# Antibody mutations against a Psychrobacter DUF1871 protein

The target was a DUF1871 domain-containing protein from Psychrobacter.

Target sequence: MTNEIDINLYISIAEALHYKWDPIGISDIPRSIGEYDSYVPELYELICQNADGEVIFDYLWEIEVKHMGCDGNRAATLAFVDYLKEITKV

Starting antibody Fv, with each chain numbered sequentially: VH: EVQLVESGGGLVQPGGSLRLSCAASGFTSGGYKMHWVRQAPGKGLEWVAVVNLNFGETNYADSVKGRFTISADTSKNTAYLQMNSLRAEDTAVYYCSRDNVQLGRSLDYWGQGTLVTVSS VL: DIQMTQSPSSLSASVGDRVTITCRASQDIGKYLAWYQQKPGKAPKLLIYSYSKLASGVPSRFSGSRSGTDFTLTISSLQPEDFATYYCQQSYLIPYVYTFGQGTKVEIK

Predicted starting complex, target first:
């Protein structure tokens, strides 16, 4: 038995990762939907805990640079953190 | 205050089974993952398993895959470790712990542990 | 799997000594390194997370640092309550698999 989750929040995060953040540039490819889904659970937890933007940035940065192997775009990722916190406000 | 209390340890023969419980209190449900970490007598810490309370995702150390099952009942704020096909090397104190995604997924609260002894 | 190798396995020190413990990860783990203190008969206690940040209530004599895959725990002036075993631990992998170092026992000289 698991906690009751907010499905709308989950979907909002998944769509934001795919359509707004998209650090490897695959959002135009229809079959790529879901490529970022493995990262949604931790973002969901961070948002539910009202984590500071710095904590959310650190998570996304490690994904972008370490897990995906990108050079990293700090300005874009910082802007995405602001976007993500704005669309998940209650 | 956050409290984690393990129970269910005891003496069991090789090949036997035990079910451990970890009762949690002092924090509300949310985005927490629960872990089991064990420590054989005189030895170091060994991570065993994790369950995500929101999404039900689990993972296991290679040494226990196929023999142990982690689960949770969030209505009781309790995590479980079903241990089957027990071996002498499973003898250890078993701790439950919570990770904290805001603290780099570190294990910020620990129970006091429950002893499992696997012996003929 | 990521192996975490601590050194030394044990050390003897006097109150007031500067103590340094190292932990090497077998691959890049970014900042996802924690340090724990464990006293005999007790559960481990979180000291440091994200390699350098102090957990709540941890005295400032504890510090952590990183150089690449080498991580260091430093106790600037050892106190009587610091005689314990210290573990490093990585929390980097997704899907999550945690790995502890083998531990470093700090004993009174």
């Amino acid at each position: 038995m698991t906690n009751e989750i907010d499905i709308n929040l989950y979907i909002s995060i998944a769509e934001a990762l795919h359509y707004k953040w998209d650090p490897i540039g695959i959002s135009d490819i229809p079959r790529s939907i879901g490529e970022y889904d493995s990262y949604v659970p931790e973002l969901y937890e961070l948002i539910c805990q009202n984590a500071d933007g710095e904590v959310i940035f650190d998570y996304l940065w490690e994904i972008e640079v370490k897990h995906m192997g990108c050079d990293g775009n700090r300005a874009a990722t910082l802007a995405f953190v602001d976007y993500l916190k704005e669309i998940t406000k209650v | 205050e956050v409290q984690l209390v393990e129970s269910g340890g005891g003496l069991v023969q090789p090949g036997g089974s035990l079910r451990l419980s970890c009762a949690a209190s002092g924090f509300t449900s949310g985005g927490y993952k629960m872990h089991w970490v064990r420590q054989a007598p005189g030895k170091g810490l060994e991570w065993v398993a994790v369950v995500n309370l929101n999404f039900g995702e689990t993972n296991y150390a290679d040494s226990v895959k196929g023999r142990f099952t982690i689960s949770a009942d969030t209505s009781k704020n309790t995590a479980y470790l079903q241990m089957n096909s027990l071996r002498a090397e499973d003898t250890a104190v078993y701790y439950c712990s919570r990770d904290n995604v805001q603290l780099g997924r570190s294990l910020d609260y620990w129970g006091q542990g429950t002893l499992v002894t696997v012996s003929s | 799997d990521i192996q975490m190798t601590q050194s030394p396995s044990s050390l003897s020190a006097s109150v007031g000594d500067r103590v340094t413990i190292t932990c090497r990860a077998s691959q890049d783990i970014g900042k996802y390194l924690a340090w724990y203190q464990q006293k005999p008969g007790k559960a481990p206690k979180l000291l440091i997370y994200s390699y350098s940040k102090l957990a709540s209530g941890v005295p400032s004599r504890f510090s952590g640092s990183r150089s690449g895959t080498d991580f260091t725990l430093t106790i600037s002036s050892l106190q009587p309550e610091d005689f314990a075993t210290y573990y490093c631990q990585q929390s980097y992998l997704i899907p999550y698999v945690y790995t502890f170092g083998q531990g470093t026992k700090v004993e009174i000289k």

All structures and binding outcomes here were predicted by computer, and none was measured in an assay.

## CDR-H2 and the surrounding loops

Round 1 put threonine in place of heavy-chain Gly56, which grazed the target's Thr2, and leucine in place of light-chain Tyr96, which hydrogen-bonded to the target's Glu42. The predicted verdict was strongly destabilizing for binding. No reliable pose emerged. Leucine cannot make that hydrogen bond, and threonine may have strained a turn suited to glycine.

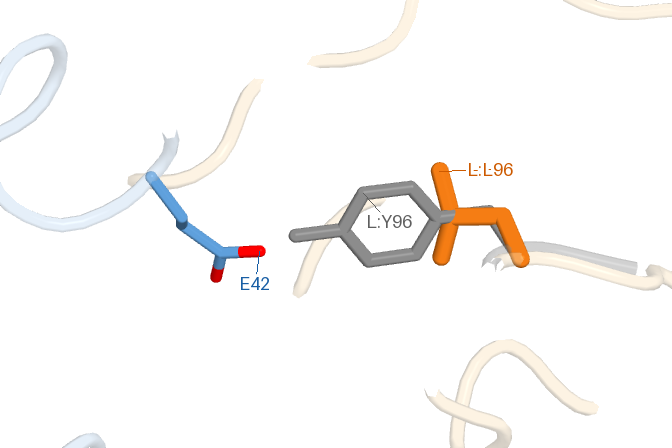
Leucine in place of light-chain Tyr96 near the target's Glu42, with old side chains gray, new ones orange and target residues blue. Dashes in these pictures mark polar contacts in a single prediction; a bond that most other predictions lack is treated as absent in the text.

Round 2 tried valine in place of heavy-chain Ser29, which had no steady contact, and arginine in place of heavy-chain Asn54, which hydrogen-bonded to the target's Asn3. With these, the modelled association seemed to improve, and the variant became the parent sequence. Arg54 hydrogen-bonded to the target's Asn3 backbone, lay against Ile5 and Tyr44, and formed a salt bridge with Glu45, which lost its bond to heavy-chain Asn52. Arginine's reach and charge plausibly helped, although Val29, still without a contact, may have shaped its loop.

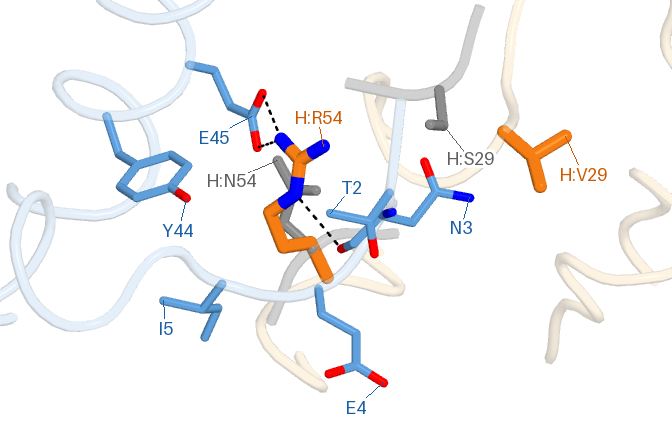
Heavy-chain Arg54 and Val29 with the target's Asn3, Ile5, Tyr44 and Glu45.

Round 3 placed arginine at heavy-chain Gly104, which had no stable contact, and threonine at light-chain Tyr92, which rested on the target's Lys66 and His67. The predicted call was enhanced binding, and both mutations joined the parent sequence. Arg104 lay on the target's Val55 and paired with Asp58, while Thr92 only brushed Glu62. Heavy-chain Lys33 also gained a salt bridge to the target's Glu42. Better charge pairing with this acidic surface probably outweighed the lost aromatic packing.

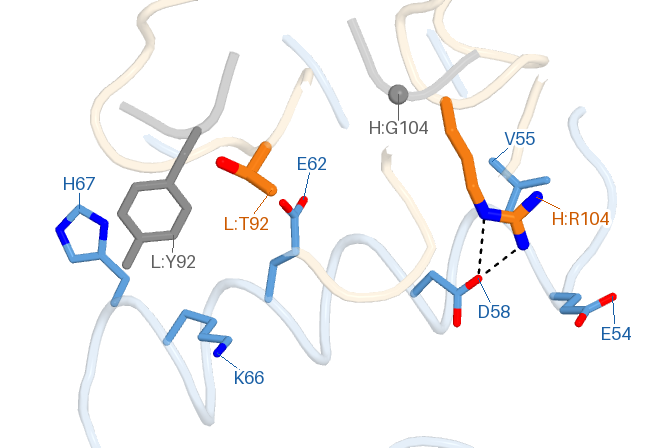
Heavy-chain Arg104 and light-chain Thr92 with the target's Val55, Asp58, Glu62, Lys66 and His67.

Round 4 introduced aspartate in place of heavy-chain Gly30, which skimmed the target's Asn3 and Glu45, and isoleucine in place of heavy-chain Phe55, which nestled among the target's Ile5, Tyr10, Pro41 and Tyr44. The model suggested that this hindered recognition of the target. Ile55 reached only Pro41, apparently underfilling the hydrophobic patch, and Asp30 brought a negative charge near Glu45.

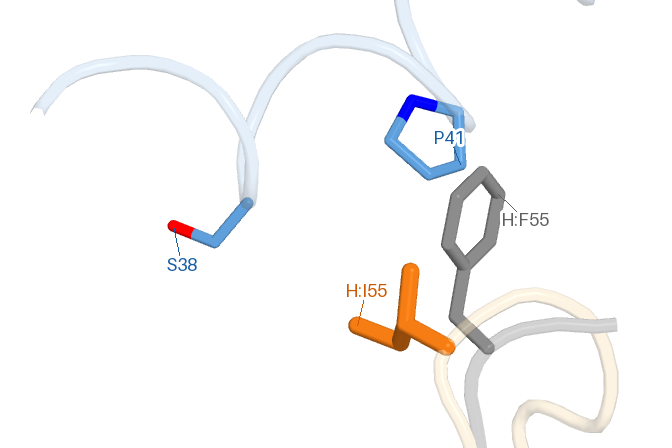
Heavy-chain Ile55 with the target's Ser38 and Pro41, the earlier binder overlaid on the new pose.

## CDR-H3 and the light chain along the target's helices

Round 5 put aspartate in place of heavy-chain Arg105, which formed salt bridges with the target's Glu42 and Glu62. It also put serine in place of light-chain Tyr32, which packed against the target's Asp58 and Glu62 and hydrogen-bonded to Glu62 and the Tyr59 backbone. In short, predicted binding was much worse, with no dependable pose. Aspartate would likely repel both glutamates, and serine is too small to cover the tyrosine's surface.

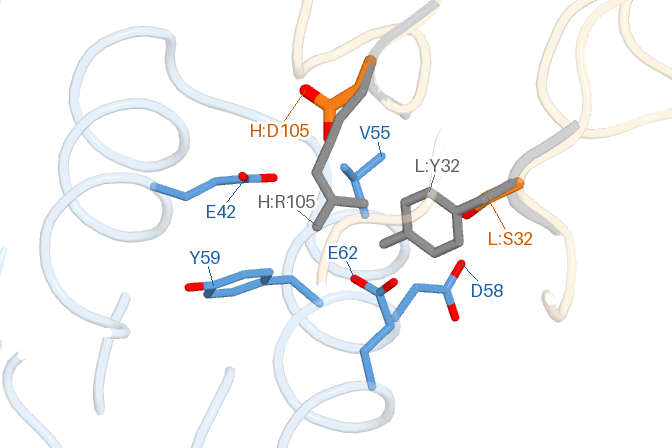
Light-chain Ser32 and heavy-chain Asp105, overlaid on the parent's pose, with the target's Glu42, Asp58, Tyr59 and Glu62.

Round 6 tried alanine in place of heavy-chain Gln102, which hydrogen-bonded to the target's Gln49 and touched Ala51, and leucine in place of light-chain Ile94, which leaned on the target's Lys66 and His67. The computed verdict was stabilizing for binding, making this the new parent sequence. Ala102 kept only the Ala51 contact and Leu94 only His67. These losses did not explain the gain, though a smaller residue at 102 may have fitted more easily.

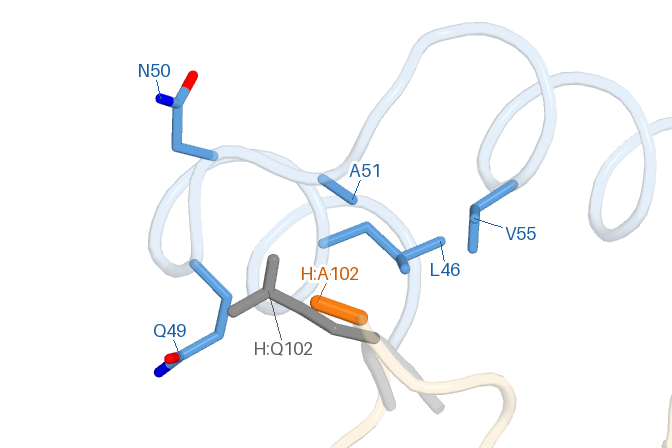
Heavy-chain Ala102 with the target's Leu46, Gln49, Ala51 and Val55.

Round 7 put asparagine in place of heavy-chain Arg104, the partner of the target's Val55 and Asp58, and arginine in place of light-chain Tyr32, which spanned the target's Asp58, Tyr59 and Glu62. The modelled association seemed to deteriorate sharply. Asn104 stayed on Val55 but offered Asp58 only a neutral hydrogen bond. Arg32 paired with Glu62, yet lost the tyrosine's other partners and approached the target's Lys66, whose like charge may have offset the new salt bridge.

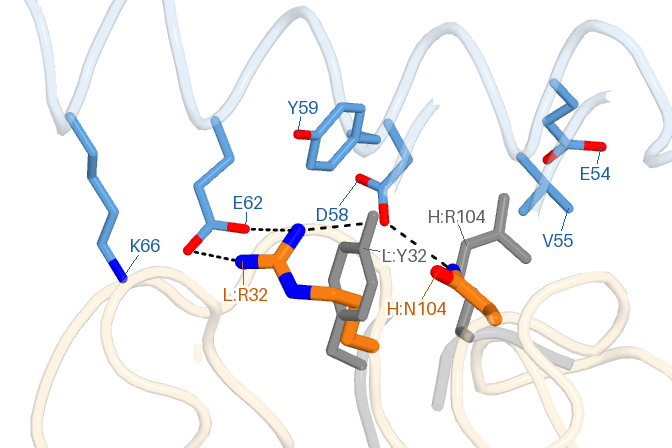
Light-chain Arg32 and heavy-chain Asn104 with the target's Val55, Asp58, Glu62 and Lys66.

Round 8 combined tryptophan in place of heavy-chain Phe55, in the target's hydrophobic patch, with histidine in place of heavy-chain Arg104, beside the target's Asp58. The prediction was greatly reduced binding, and the complex could not be placed with confidence. Histidine, shorter and mostly uncharged, probably could not sustain the salt bridge, and tryptophan may have been too bulky.

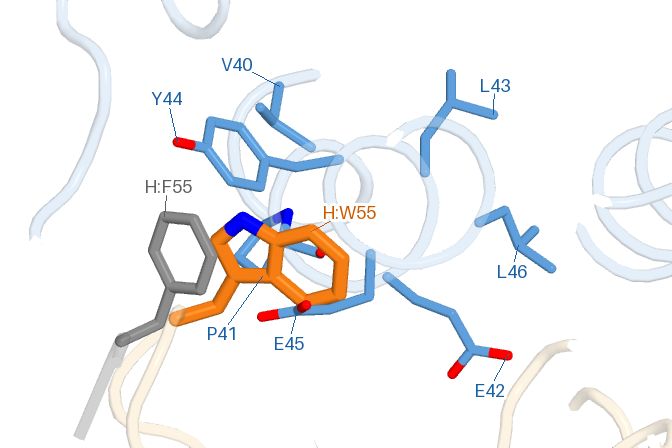
Heavy-chain Trp55, overlaid on the parent's pose, with the target's Pro41, Tyr44 and Glu45.

Round 9 restored glycine in place of heavy-chain Arg104, which held the target's Val55 and Asp58, and put proline in place of light-chain Tyr96, by then without a steady contact. The model suggested severely hindered recognition. Neither new residue engaged the target. Light-chain Lys31 took over the pairing with Asp58, while light-chain Tyr32 lost part of its hold. The lysine seemed an inadequate substitute, and proline may also have distorted CDR-L3.

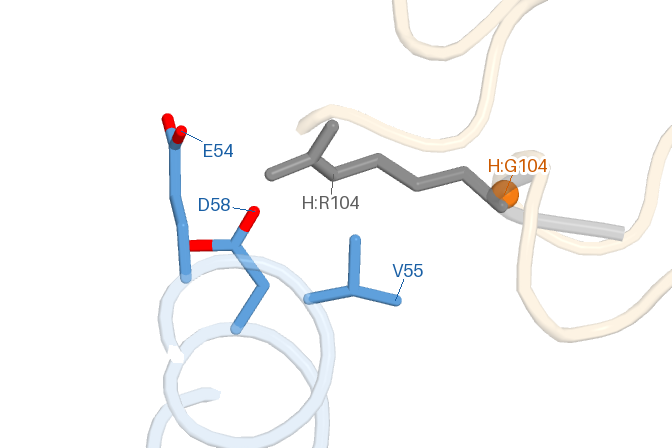
Heavy-chain Gly104 with the target's Glu54, Val55 and Asp58.

Round 10 again used glycine in place of heavy-chain Arg104, over the target's Val55 and Asp58, now with arginine in place of light-chain Tyr32, on the target's Asp58, Tyr59 and Glu62. The short version was likely worse binding, according to the model. Gly104 made no lasting contact, Arg32 paired only with Glu62, and light-chain Lys31 again moved to Asp58. Backbone hydrogen bonds from light-chain Asp28 and Leu93 also vanished, suggesting that new charge pairs could not replace a close fit.

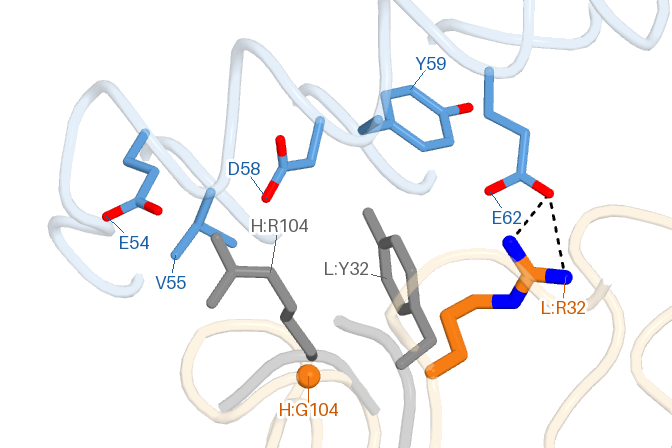
Light-chain Arg32 and heavy-chain Gly104 with the target's Val55, Asp58, Tyr59 and Glu62.

## CDR-H1 and positions across the interface

Round 11 put tyrosine in place of both heavy-chain Thr28, which grazed the target's Met1, and heavy-chain Ala102, which sat against the target's Ala51. The predicted verdict was heavily destabilizing, and no convincing pose was found. A large ring at 102 may have crowded the target, though Tyr28 could also have been responsible.

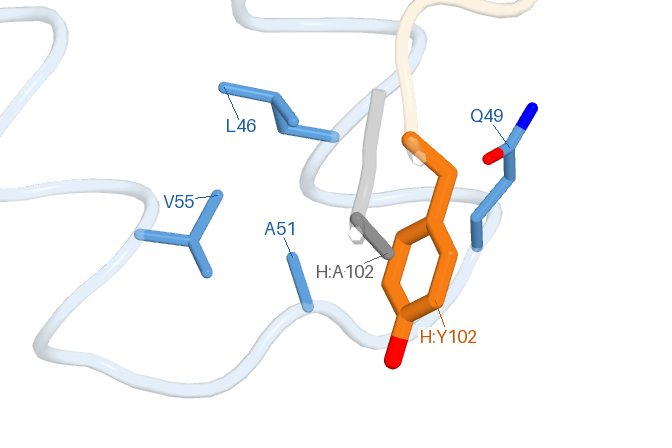
Heavy-chain Tyr102 with the target's Leu46, Gln49, Ala51 and Val55.

Round 12 tried aspartate in place of heavy-chain Tyr32, which lay on the target's Gln49, and lysine in place of light-chain Tyr32, which covered the target's Asp58 and Glu62. The computed association seemed to deteriorate badly, leaving no trustworthy pose. Losing both rings probably removed useful packing, and aspartate added negative charge facing an acidic target.

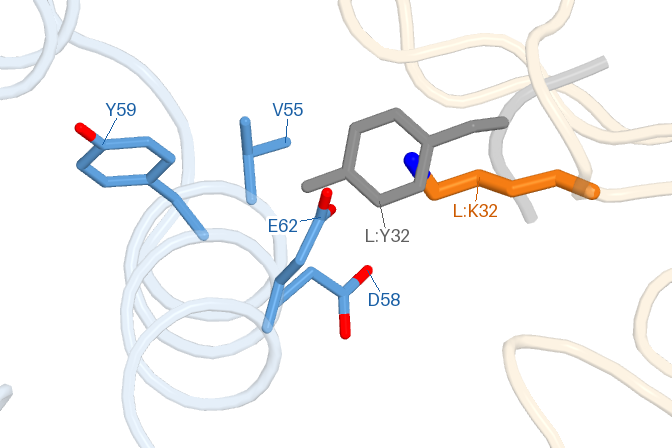
Light-chain Lys32 with the target's Val55, Asp58, Tyr59 and Glu62.

Round 13 introduced aspartate in place of heavy-chain Thr28, at the fringe of the target's Met1, and asparagine in place of light-chain Leu94, which rested on the target's His67. The predicted call was far weaker binding. Asp28 settled against Met1, but Asn94 left His67, and packing loosened at heavy-chain Glu57 and Val101 and light-chain Tyr32. A polar amide may have suited His67 less well than leucine did.

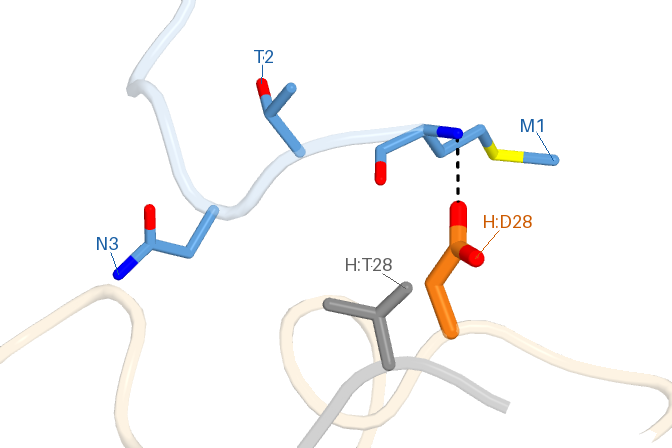
Heavy-chain Asp28 with the target's Met1, Thr2 and Asn3.

Round 14 put leucine in place of heavy-chain Glu57, which touched the target's Pro41, and isoleucine in place of light-chain Thr92, which brushed the target's Glu62. The model suggested essentially unchanged recognition, and the parent sequence stayed. Leu57 kept Pro41, and Ile92 packed against Glu62 and the target's Lys66. Lost heavy-chain packing on the target's Glu42 and a lost hydrogen bond from light-chain Tyr32 may have cancelled any benefit.

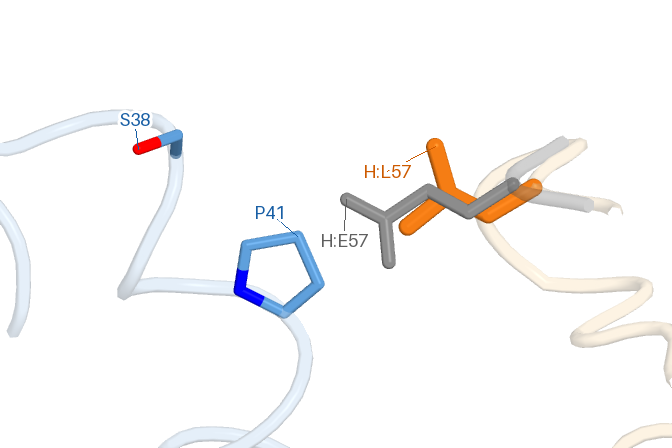
Heavy-chain Leu57 with the target's Ser38 and Pro41.

Round 15 tried leucine in place of heavy-chain Thr28, barely on the target's Met1, and tryptophan in place of heavy-chain Phe55, among the target's Ile5, Tyr10, Pro41 and Tyr44. In brief, predicted binding was much worse. Yet Leu28 reached the target's Thr2 and Asn3, and Trp55 kept the whole patch while adding a hydrogen bond to Glu45. Only heavy-chain Glu57's contact with Pro41 disappeared, so the contacts did not account for the drop.

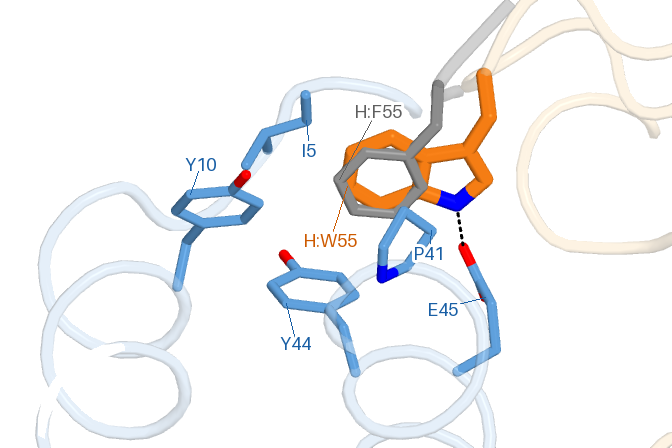
Heavy-chain Trp55 with the target's Ile5, Tyr10, Pro41, Tyr44 and Glu45.

Round 16 put alanine in place of light-chain Tyr32, which engaged the target's Asp58, Tyr59 and Glu62, and methionine in place of light-chain Leu94, beside the target's His67. The modelled verdict was strongly destabilizing, without a reliable pose. Methionine was the milder change, so the missing tyrosine ring and hydroxyl were the likelier cause.

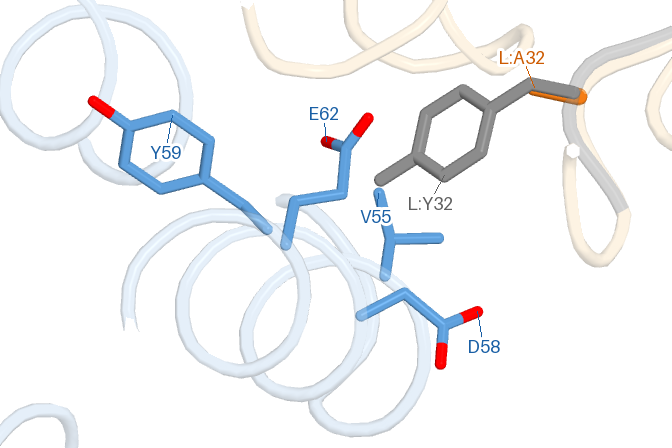
Light-chain Ala32, overlaid on the parent's pose, with the target's Asp58, Tyr59 and Glu62.

Round 17 tried asparagine in place of heavy-chain Gly31, whose backbone hydrogen-bonded to the target's Gln49, and leucine in place of heavy-chain Arg54, which contacted the target's Asn3, Ile5, Tyr44 and Glu45. The predicted association seemed to hold, and the parent sequence was retained. Asn31 kept the backbone bond, and Leu54 lay against the target's Glu4 and Ile5. Heavy-chain Lys33 and Asn52 picked up Glu45, probably compensating for the missing arginine.

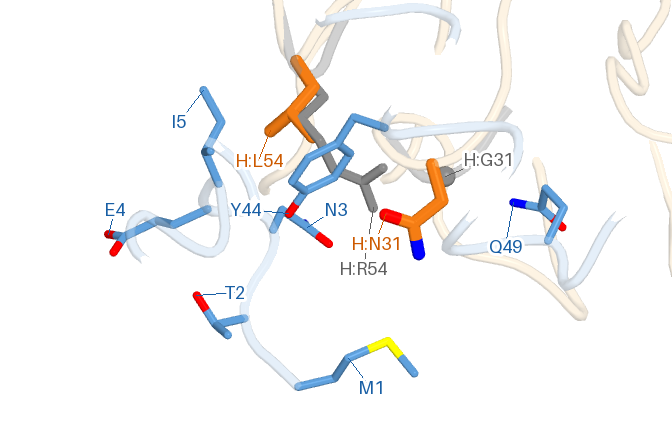
Heavy-chain Leu54 and Asn31 with the target's Glu4, Ile5, Tyr44 and Gln49.

Round 18 put phenylalanine in place of heavy-chain Tyr32, against the target's Gln49, and glutamine in place of heavy-chain Arg104, paired with the target's Asp58. The computed call was greatly reduced binding, with no credible pose. Phenylalanine preserved the ring, so the lost charge at 104 seemed the more probable reason, although the hydroxyl may have mattered too.

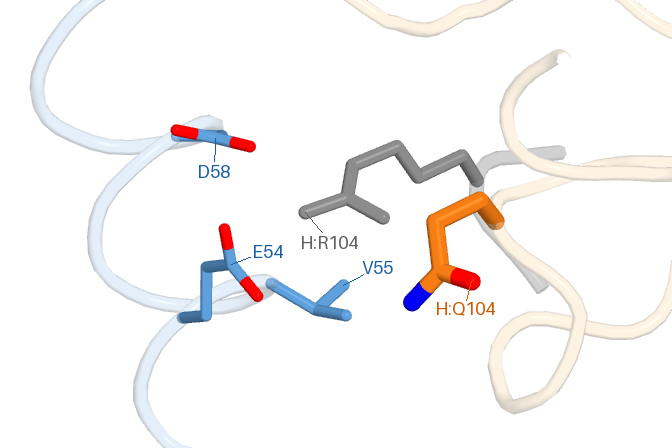
Heavy-chain Gln104, overlaid on the parent's pose, with the target's Glu54, Val55 and Asp58.

## The whole interface

The best design came from round 6 and carried heavy-chain Val29, Arg54, Ala102 and Arg104 with light-chain Thr92 and Leu94. It was predicted to bind far better than the starting antibody, with moderate confidence in its interface.

Final sequence: VH: EVQLVESGGGLVQPGGSLRLSCAASGFTVGGYKMHWVRQAPGKGLEWVAVVNLRFGETNYADSVKGRFTISADTSKNTAYLQMNSLRAEDTAVYYCSRDNVALRRSLDYWGQGTLVTVSS VL: DIQMTQSPSSLSASVGDRVTITCRASQDIGKYLAWYQQKPGKAPKLLIYSYSKLASGVPSRFSGSRSGTDFTLTISSLQPEDFATYYCQQSTLLPYVYTFGQGTKVEIK

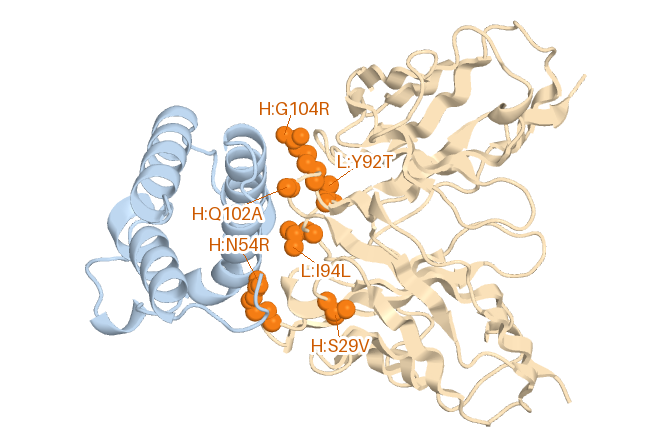
The final complex, with the target pale blue, the binder pale orange and side chains that differ from the start as orange spheres.

Because mutations always came in pairs, each position's preference remained an inference. The predictions favored positive charges aimed at the target's acidic helices: heavy-chain Arg104 at Asp58, Arg105 between Glu42 and Glu62, and Lys33 at Glu42. They also favored phenylalanine at heavy-chain 55 for the target's patch of Ile5, Tyr10, Pro41 and Tyr44, and tyrosine at light-chain 32, where it both packed and hydrogen-bonded around the target's Glu62. Every variant that replaced Arg104, Phe55 or light-chain Tyr32 fared worse.

Around that core, the predictions favored a small residue at heavy-chain 102, facing the target's Ala51, and leucine at light-chain 94, facing the target's His67. Heavy-chain 31, 54 and 57 and light-chain 92 appeared more tolerant, with arginine or leucine serving at 54 provided that the target's Glu45 had a partner. The predictions argued against adding aspartates to the heavy-chain loops, against extra bulk at heavy-chain 55 or 102, and against trading a well-fitted aromatic ring for a charge.